# Antibody variants against a bacterial KTSC domain-containing protein

The antibody Fv covered two adjoining surfaces of a bacterial KTSC domain-containing protein. Its heavy chain held a loop near the N-terminus, while its light chain lay across a largely helical patch rich in arginine and tyrosine. All structures and binding effects described here were computed, not measured.

Target sequence: MRNDSPIQPYLNLNGDSGVRGYAIGPQAIAVEFADGSVYLYTADSAGAEAIARMHELAREGRGLNTYINRYVRDAYAERLR

Starting Fv: VH: QVQLQESGPGLVKPSETLSLTCTVSGFSLSTLGVHWVRQAPGKGLEWLGVINSKGNSGYNTPFTSRLTISVDTSKNQFSLKLSSVTAADTAVYYCARLPSERGDHWGQGTLVTVSS VL: EIVLTQSPDFQSVTPKEKVTITCRASQSILDFIHWYQQKPDQSPKLLIKHDTTLDSGIPSRFSGSGSGTDFTLTINSLEAEDAATYYCQQDYDLPETFGQGTKLEIK

The predicted pose of the binder on its target:
Amino acid sequence: MRNDSPIQPYLNLNGDSGVRGYAIGPQAIAVEFADGSVYLYTADSAGAEAIARMHELAREGRGLNTYINRYVRDAYAERLR
Amino acid sequence: QVQLQESGPGLVKPSETLSLTCTVSGFSLSTLGVHWVRQAPGKGLEWLGVINSKGNSGYNTPFTSRLTISVDTSKNQFSLKLSSVTAADTAVYYCARLPSERGDHWGQGTLVTVSS
Amino acid sequence: EIVLTQSPDFQSVTPKEKVTITCRASQSILDFIHWYQQKPDQSPKLLIKHDTTLDSGIPSRFSGSGSGTDFTLTINSLEAEDAATYYCQQDYDLPETFGQGTKLEIK
């Protein structure tokens, strides 16, 4: 999951997201932002409900950055890049 | 500064295809998402779908078989085609940027009447 | 699909009165709700985004409140120019949806 997980492109349906890509794992998600940074969020750091929601938003390609900024904030487990 | 403008024929015959174009200007982001929303006369707003400048799209479920939204990035034009129209498709059609940090931006809307 | 139900459908109001319009979602949408004003023959115009955030240039007499499933748009001192139809909108889930609208008229 960590540094070896493949980042998939984030579809960015609305066209204004700061999220560029993501990698979904069990109880976790790595999010790549437009500046190239990558953060790991886990059920332990952000809560299982937040991770499940982030998975849904990532797959749909919309709303993920807004959800992070409003409900997850800085609750990442690790900055990977 | 962002401007959207809808264009297309105002009258379409039943069973034919409604075609609209949204031209966008004043926008410099690398990815631009445009929503299509319609409003039947005297009725409320109905979301149709969204597409971005990279071609990724999402549609409202009842329209997935009849609606195609597309983009020509060389012209900053977003297109909507709705096939097999009936009188129920008579509406004002809007293209729009829906809420972001920069607020919203809507075209002026174009009325399309489906009539024999 | 998330259904947004507004109340009332129609309200005739006197200037300077306080007006409230409610929007109920069929499931929790957190604060992913937006409010629009639409005057006759005009495009909708954003008033409030994410439940409580006033859009740039919107008069402070407009405010939003609520959370989860029950939301309210308030106009604290109605001006004549506020005669319009008001819509709530959610972008929590696809498809995005709008409420059916609330029409305000001036007495």
């Amino acid at each position: 999951m960590r540094n070896d997980s493949p980042i998939q492109p984030y579809l960015n349906l609305n066209g204004d997201s700061g999220v560029r890509g993501y990698a979904i794992g069990p109880q976790a998600i790595a999010v790549e932002f437009a500046d190239g940074s990558v953060y790991l969020y886990t059920a332990d750091s952000a809560g299982a409900e937040a991770i499940a929601r982030m998975h849904e938003l990532a797959r749909e390609g919309r709303g993920l950055n807004t959800y992070i900024n409003r409900y997850v904030r800085d609750a990442y487990a690790e900055r990977l890049r | 500064q962002v401007q959207l403008q809808e264009s297309g024929p105002g009258l379409v015959k039943p069973s034919e295809t409604l075609s609209l174009t949204c031209t966008v200007s004043g926008f410099s982001l690398s990815t631009l998402g445009v929503h299509w929303v319609r409003q039947a006369p005297g009725k409320g707003l109905e979301w149709l779908g969204v597409i971005n400048s990279k071609g990724n799209s999402g549609y409202n479920t009842p329209f997935t078989s009849r609606l195609t939204i597309s983009v020509d990035t060389s012209k900053n034009q977003f297109s909507l085609k709705l096939s097999s129209v009936t009188a129920a498709d008579t509406a004002v059609y809007y293209c729009a940027r829906l809420p972001s940090e920069r607020g919203d931006h809507w075209g002026q809307g174009t009325l399309v009447t489906v009539s024999s | 699909e998330i259904v947004l139900t507004q109340s009332p459908d129609f309200q005739s109001v006197t200037p300077k009165e306080k007006v409230t319009i409610t929007c109920r979602a069929s499931q929790s949408i957190l604060d992913f709700i937006h409010w629009y004003q639409q005057k006759p023959d005009q495009s909708p115009k954003l008033l409030i985004k994410h439940d409580t955030t006033l859009d740039s240039g919107i008069p402070s007499r407009f405010s939003g409140s609520g959370s989860g499933t029950d939301f309210t748009l308030t106009i604290n001192s109605l001006e004549a120019e506020d005669a319009a139809t008001y819509y709530c909108q959610q972008d929590y889930d696809l498809p995005e949806t709008f409420g059916q609208g609330t029409k305000l008229e001036i007495k």

Numbering runs sequentially along each chain, and antibody residues are marked heavy or light. Each mutant was compared with the baseline, the best design up to that point.

## Mutant 1

Light Thr53Glu/Glu96Tyr was expected to enhance affinity and became the baseline. In CDR-L2, glutamate formed a salt bridge with target Arg70, where threonine had made no lasting contact. In CDR-L3, tyrosine rested against target Arg62, whereas the former glutamate had only grazed target Asn14. Either charge pairing or aromatic packing could have supplied the gain.

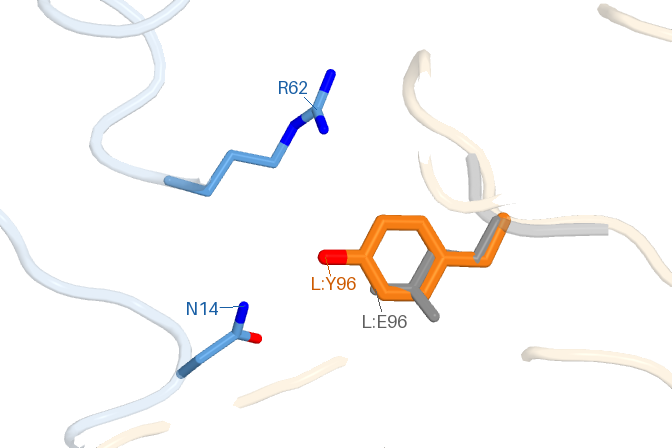
Light Glu96Tyr beside target Asn14 and Arg62, with the old side chain gray, the new one orange and target residues blue. Dashes in these pictures mark polar contacts in a single prediction; the text goes by what most predictions agree on, which may be fewer bonds.

## Mutant 2

Heavy Asn52Val/light His50Tyr/light Glu53Asp was expected to reduce affinity sharply. No reliable complex emerged, leaving only the old contacts as clues. Valine lacked the amide with which heavy Asn52 could hydrogen-bond to the backbone of target Leu11 and Asn12. The light swaps enlarged a ring lying against target Thr66 and Arg70, and shortened an acid paired with that arginine.

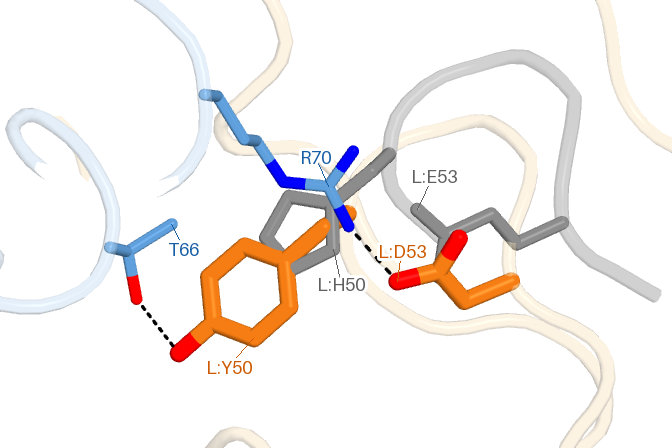
Light His50Tyr/Glu53Asp near target Thr66 and Arg70.

## Mutant 3

With light Asp31Tyr/Leu94His, a large loss of affinity was expected, and the binding geometry was uncertain. Light Asp31, in CDR-L1, had formed a salt bridge with target Arg70 and hydrogen bonds with target Tyr71. Losing its charge may have mattered, as may replacing the leucine that had leaned on target Arg62.

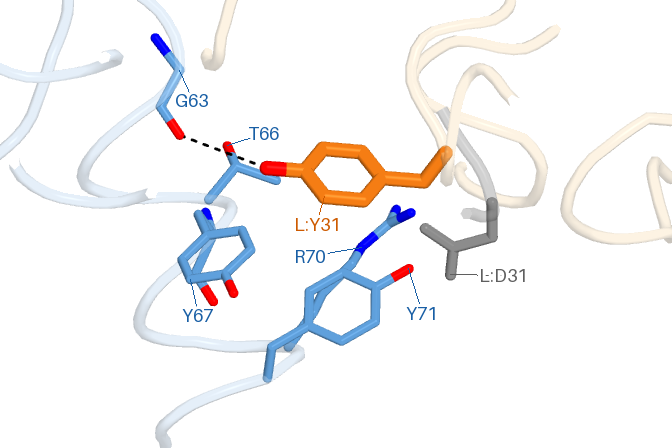
Light Asp31Tyr among target Thr66, Tyr67, Arg70 and Tyr71.

## Mutant 4

The pair heavy Gly33Asp/light Glu53Ile was expected to reduce affinity greatly, and could not be placed with confidence. Heavy Gly33, in CDR-H1, had shared a backbone-to-backbone hydrogen bond with target Asn14, an approach perhaps too close to admit a side chain. Isoleucine also removed a charge partner of target Arg70.

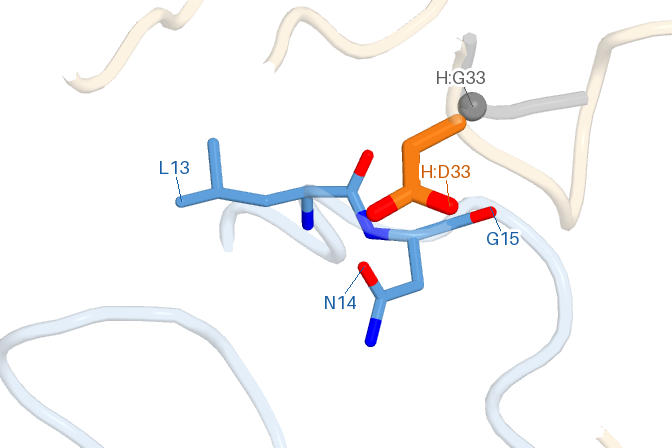
Heavy Gly33Asp, laid onto the baseline pose, beside target Leu13, Asn14 and Gly15.

## Mutant 5

Reduced affinity was expected from heavy Asn56Ser/light Leu94Phe. In CDR-H2, the shorter serine still touched target Leu11 but lost asparagine's hydrogen bond to its backbone. Phenylalanine kept the contact with target Arg62 and added one with target Leu13, so broader packing did not ensure a better design.

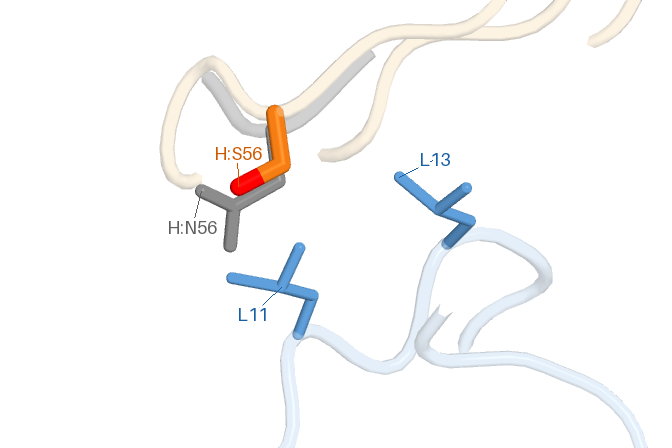
Heavy Asn56Ser next to target Leu11 and Leu13.

## Mutant 6

Heavy Glu101His/light Asp31Ile was expected to reduce affinity severely, and gave no trustworthy pose. Heavy Glu101 had only brushed target Asp16, whereas light Asp31 had bonded to target Arg70 and Tyr71. That made the nonpolar isoleucine the likelier cause, although neither swap was tested alone.

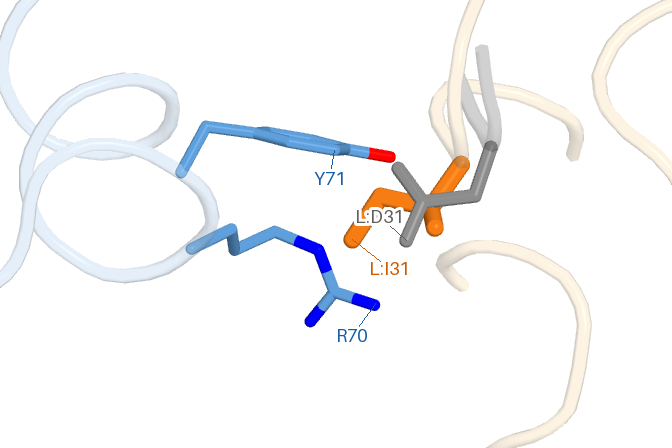
Light Asp31Ile, superposed on the baseline pose, with target Arg70 and Tyr71.

## Mutant 7

Heavy Val34Ile/light Asp93Ser was expected to enhance affinity greatly, and both swaps were carried forward. Neither residue at heavy 34 made a stable target contact, and serine gave up salt bridges to target Arg53 and Arg62. These local changes did not explain the gain.

Elsewhere, the backbones of heavy Glu101 and Arg102 gained hydrogen bonds to target Asp16, and that of light Leu94 to target Glu60, while heavy Arg97 lost its bond to target Asn14. The interface may have settled more favorably as a whole.

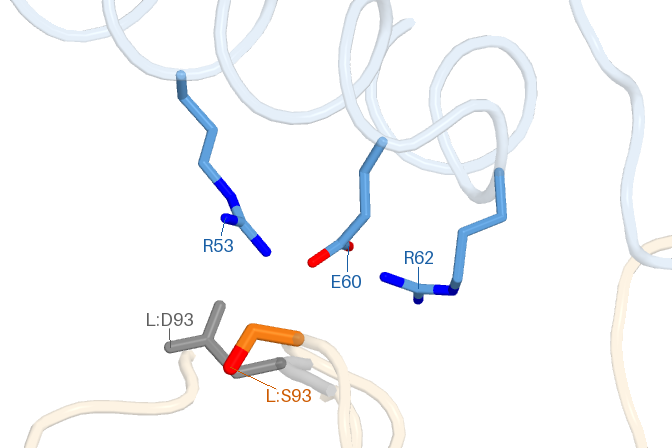
Light Asp93Ser facing target Arg53, Glu60 and Arg62.

## Mutant 8

For heavy Glu101His/light Asp31Trp/light His50Tyr, expected affinity fell steeply, and no dependable structure was obtained. Heavy Glu101, in CDR-H3, had by now nestled against target Asp16, Ser17 and Asn65. Histidine may have fitted poorly there, while two bulky aromatics may have crowded target Arg70, which also lost an acidic partner.

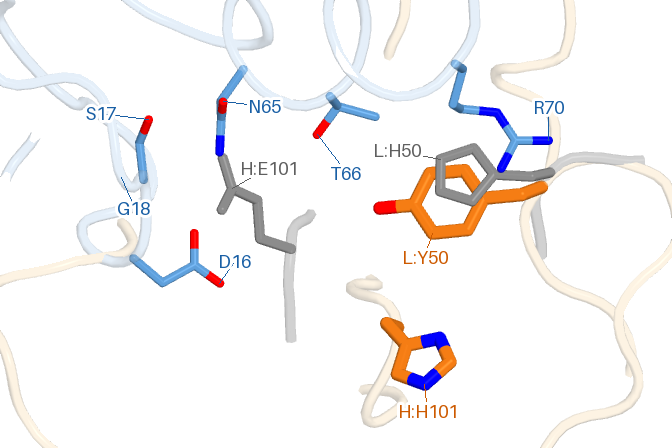
Heavy Glu101His/light His50Tyr, laid onto the baseline pose, near target Asp16, Ser17, Asn65 and Arg70.

## Mutant 9

Together, heavy Gly58Ala/heavy Arg102Lys/light Ser93Arg were expected to enhance affinity, giving a new baseline. Light Arg93 formed a salt bridge with target Glu56, despite lying near the like-charged target Arg53. Heavy Ala58 stayed at the margin of target Leu13, and heavy Lys102 preserved the contacts with target Asp16. The new bridge was a plausible contributor, though its effect was not isolated.

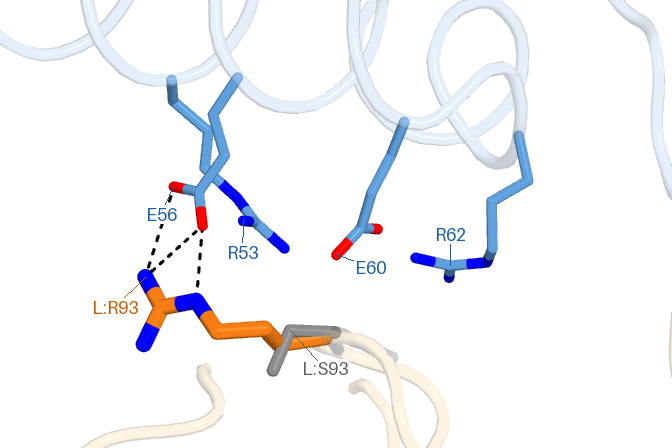
Light Ser93Arg among target Arg53, Glu56, Glu60 and Arg62.

## Mutant 10

Heavy Gly33His/light Asp31Glu/light Tyr96Phe was expected to reduce affinity substantially, and its pose remained unresolved. Histidine put a ring where glycine had closely approached target Asn14. Glutamate kept the charge facing target Arg70 but altered its reach, and phenylalanine lacked the hydroxyl through which light Tyr96 had bonded to target Asn14 and Arg62.

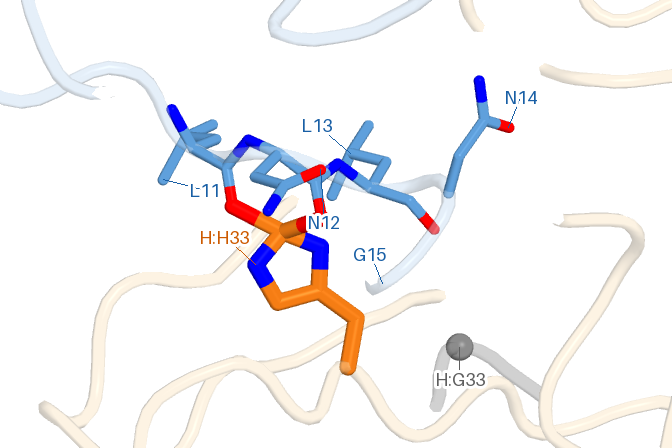
Heavy Gly33His against the target loop from Leu11 to Gly15.

## Mutant 11

Much lower affinity was expected for heavy Val50Gly/light Asp91Ser/light Leu94Ile. Glycine removed the side chain that had covered target Leu13. Serine lost a backbone hydrogen bond to target Arg62, and isoleucine kept its backbone bond to target Glu60 but no longer packed against either residue. New contacts from heavy His35 and Ala58 to target Leu13 apparently did not compensate.

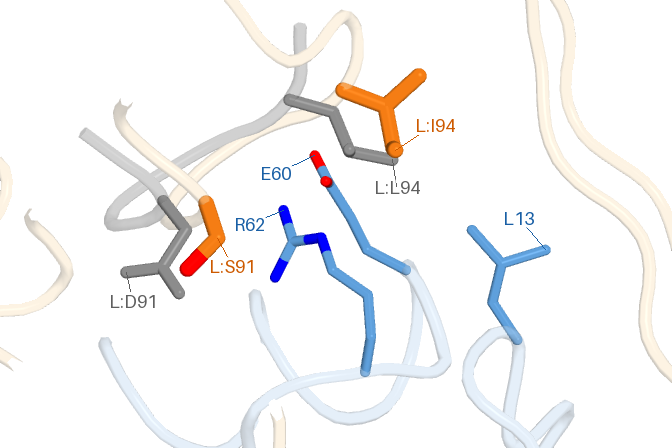
Light Asp91Ser/Leu94Ile with target Leu13, Glu60 and Arg62.

## Mutant 12

The swaps heavy Thr31Ile/light His50Asp/light Tyr92Phe were expected to reduce affinity markedly. Light Asp50 gained a salt bridge to target Arg70 as light Glu53 lost its own. Heavy residue 31 shifted from target Asp16 to Gly15, while light Phe92 retained its hold on target Arg53 and added a backbone bond to target Arg62. The contacts did not account for so large a loss.

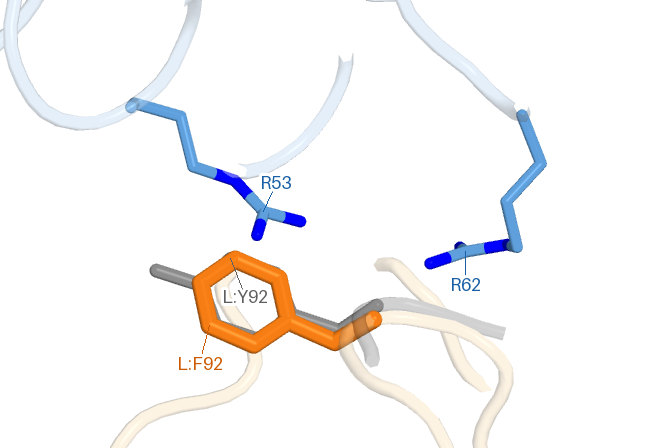
Light Tyr92Phe beside target Arg53 and Arg62.

## Mutant 13

Heavy Ser57Ala/light Leu30Phe brought a large drop in expected affinity. Alanine, like serine, scarcely reached target Leu13, and phenylalanine, like leucine, lay against target Tyr71. Light Tyr96 lost its hydrogen bond to target Asn14, but otherwise the cause was unclear.

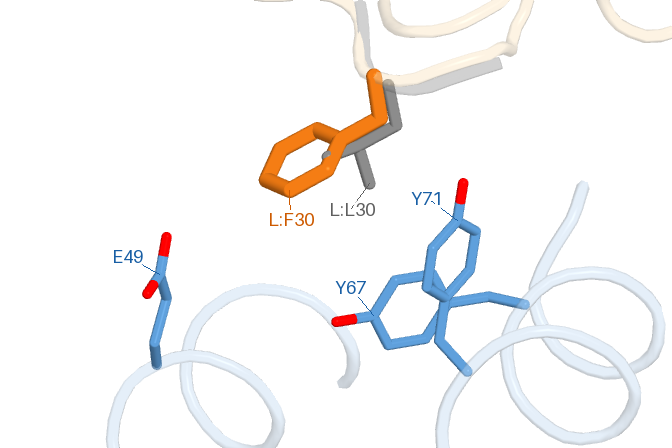
Light Leu30Phe near target Glu49, Tyr67 and Tyr71.

## Mutant 14

Light Tyr92Gln/Arg93Tyr was expected to reduce affinity strongly. Glutamine still bonded through its backbone but lost the ring's packing against target Arg53. The new tyrosine contacted that arginine instead, at the cost of the salt bridge to target Glu56. Light Leu94 and Tyr96 also lost hydrogen bonds, suggesting a disturbance along CDR-L3.

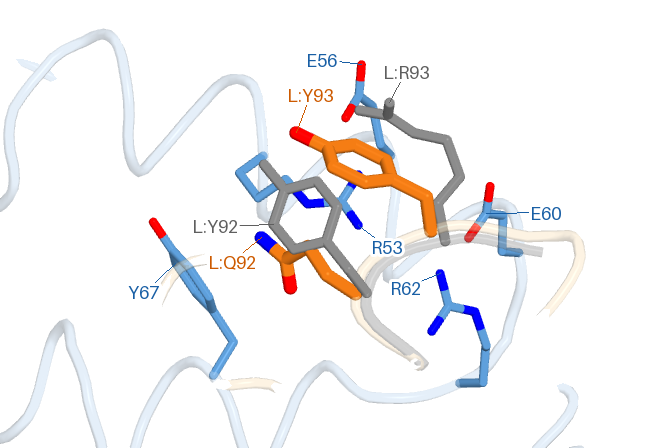
Light Tyr92Gln/Arg93Tyr facing target Arg53, Glu56, Glu60 and Arg62.

## Mutant 15

With heavy Glu101Leu/light His50Ser, affinity was expected to fall far below the baseline. Leucine lost glutamate's hydrogen bonds to target Asp16, Ser17, Gly18 and Asn65, and heavy Lys102 let go of target Asp16. Serine exchanged packing for a hydrogen bond to target Arg70. The loss of the polar CDR-H3 network seemed the likelier explanation.

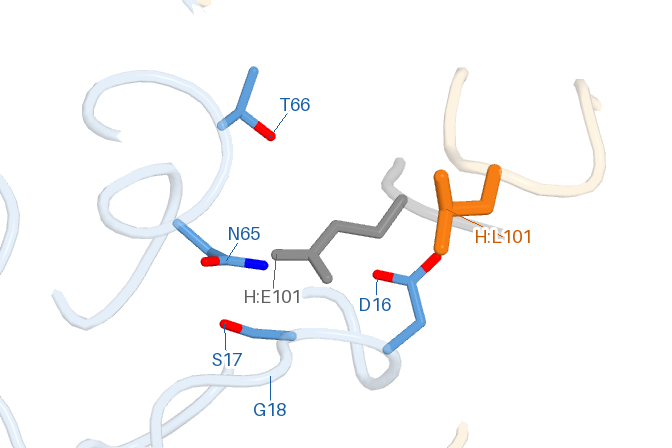
Heavy Glu101Leu among target Asp16, Ser17, Gly18 and Asn65.

## Mutant 16

Heavy Gly33Leu/light Asp31Trp/light His50Glu was expected to reduce affinity sharply, and no convincing complex was found. Leucine may have obstructed the backbone approach to target Asn14. Tryptophan removed an acid paired with target Arg70, and supplying another at light 50 did not rescue the combination.

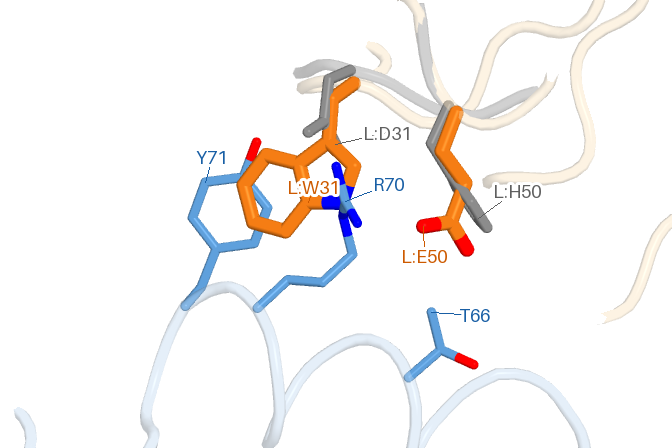
Light Asp31Trp/His50Glu, superposed on the baseline pose, with target Thr66, Arg70 and Tyr71.

## The best design and the target's preferences

Mutant 9 ranked highest, with predicted affinity far above the start. It carried heavy Val34Ile/Gly58Ala/Arg102Lys and light Thr53Glu/Asp93Arg/Glu96Tyr.

Final Fv: VH: QVQLQESGPGLVKPSETLSLTCTVSGFSLSTLGIHWVRQAPGKGLEWLGVINSKGNSAYNTPFTSRLTISVDTSKNQFSLKLSSVTAADTAVYYCARLPSEKGDHWGQGTLVTVSS VL: EIVLTQSPDFQSVTPKEKVTITCRASQSILDFIHWYQQKPDQSPKLLIKHDTELDSGIPSRFSGSGSGTDFTLTINSLEAEDAATYYCQQDYRLPYTFGQGTKLEIK

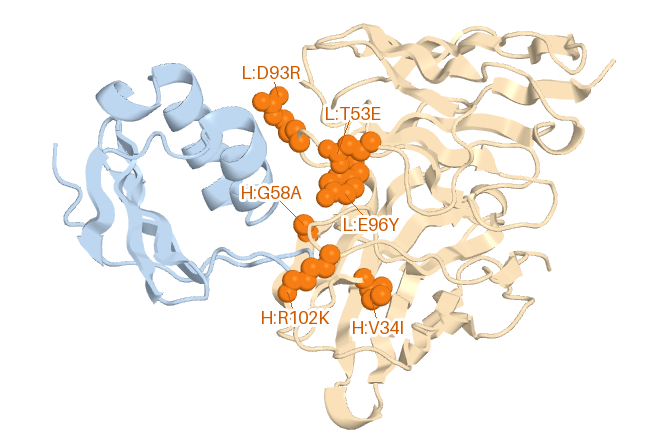
The final complex, with the target pale blue, the binder pale orange and side chains that differ from the start as orange spheres.

Along the target loop, the predictions favored close hydrogen bonding: glycine at heavy 33 and histidine at heavy 35 for target Asn14, asparagines at heavy 52 and 56 for the backbone, and glutamate at heavy 101 for the polar site around target Ser17 and Asn65. Heavy Val50 provided nonpolar cover for target Leu13.

On the helical patch, they favored acids at light 31 and 53 for target Arg70, and arginine at light 93 for target Glu56. Light Tyr92, Leu94 and Tyr96 supplied packing against target Arg53 or Arg62, as light Leu30 and Phe32 did against target Tyr71.

They disfavored mutants that added a side chain at heavy 33 or replaced heavy Glu101, light Asp31 or light His50. Because swaps always came in groups, these preferences remained inferences, and an added contact was no guarantee of higher predicted affinity.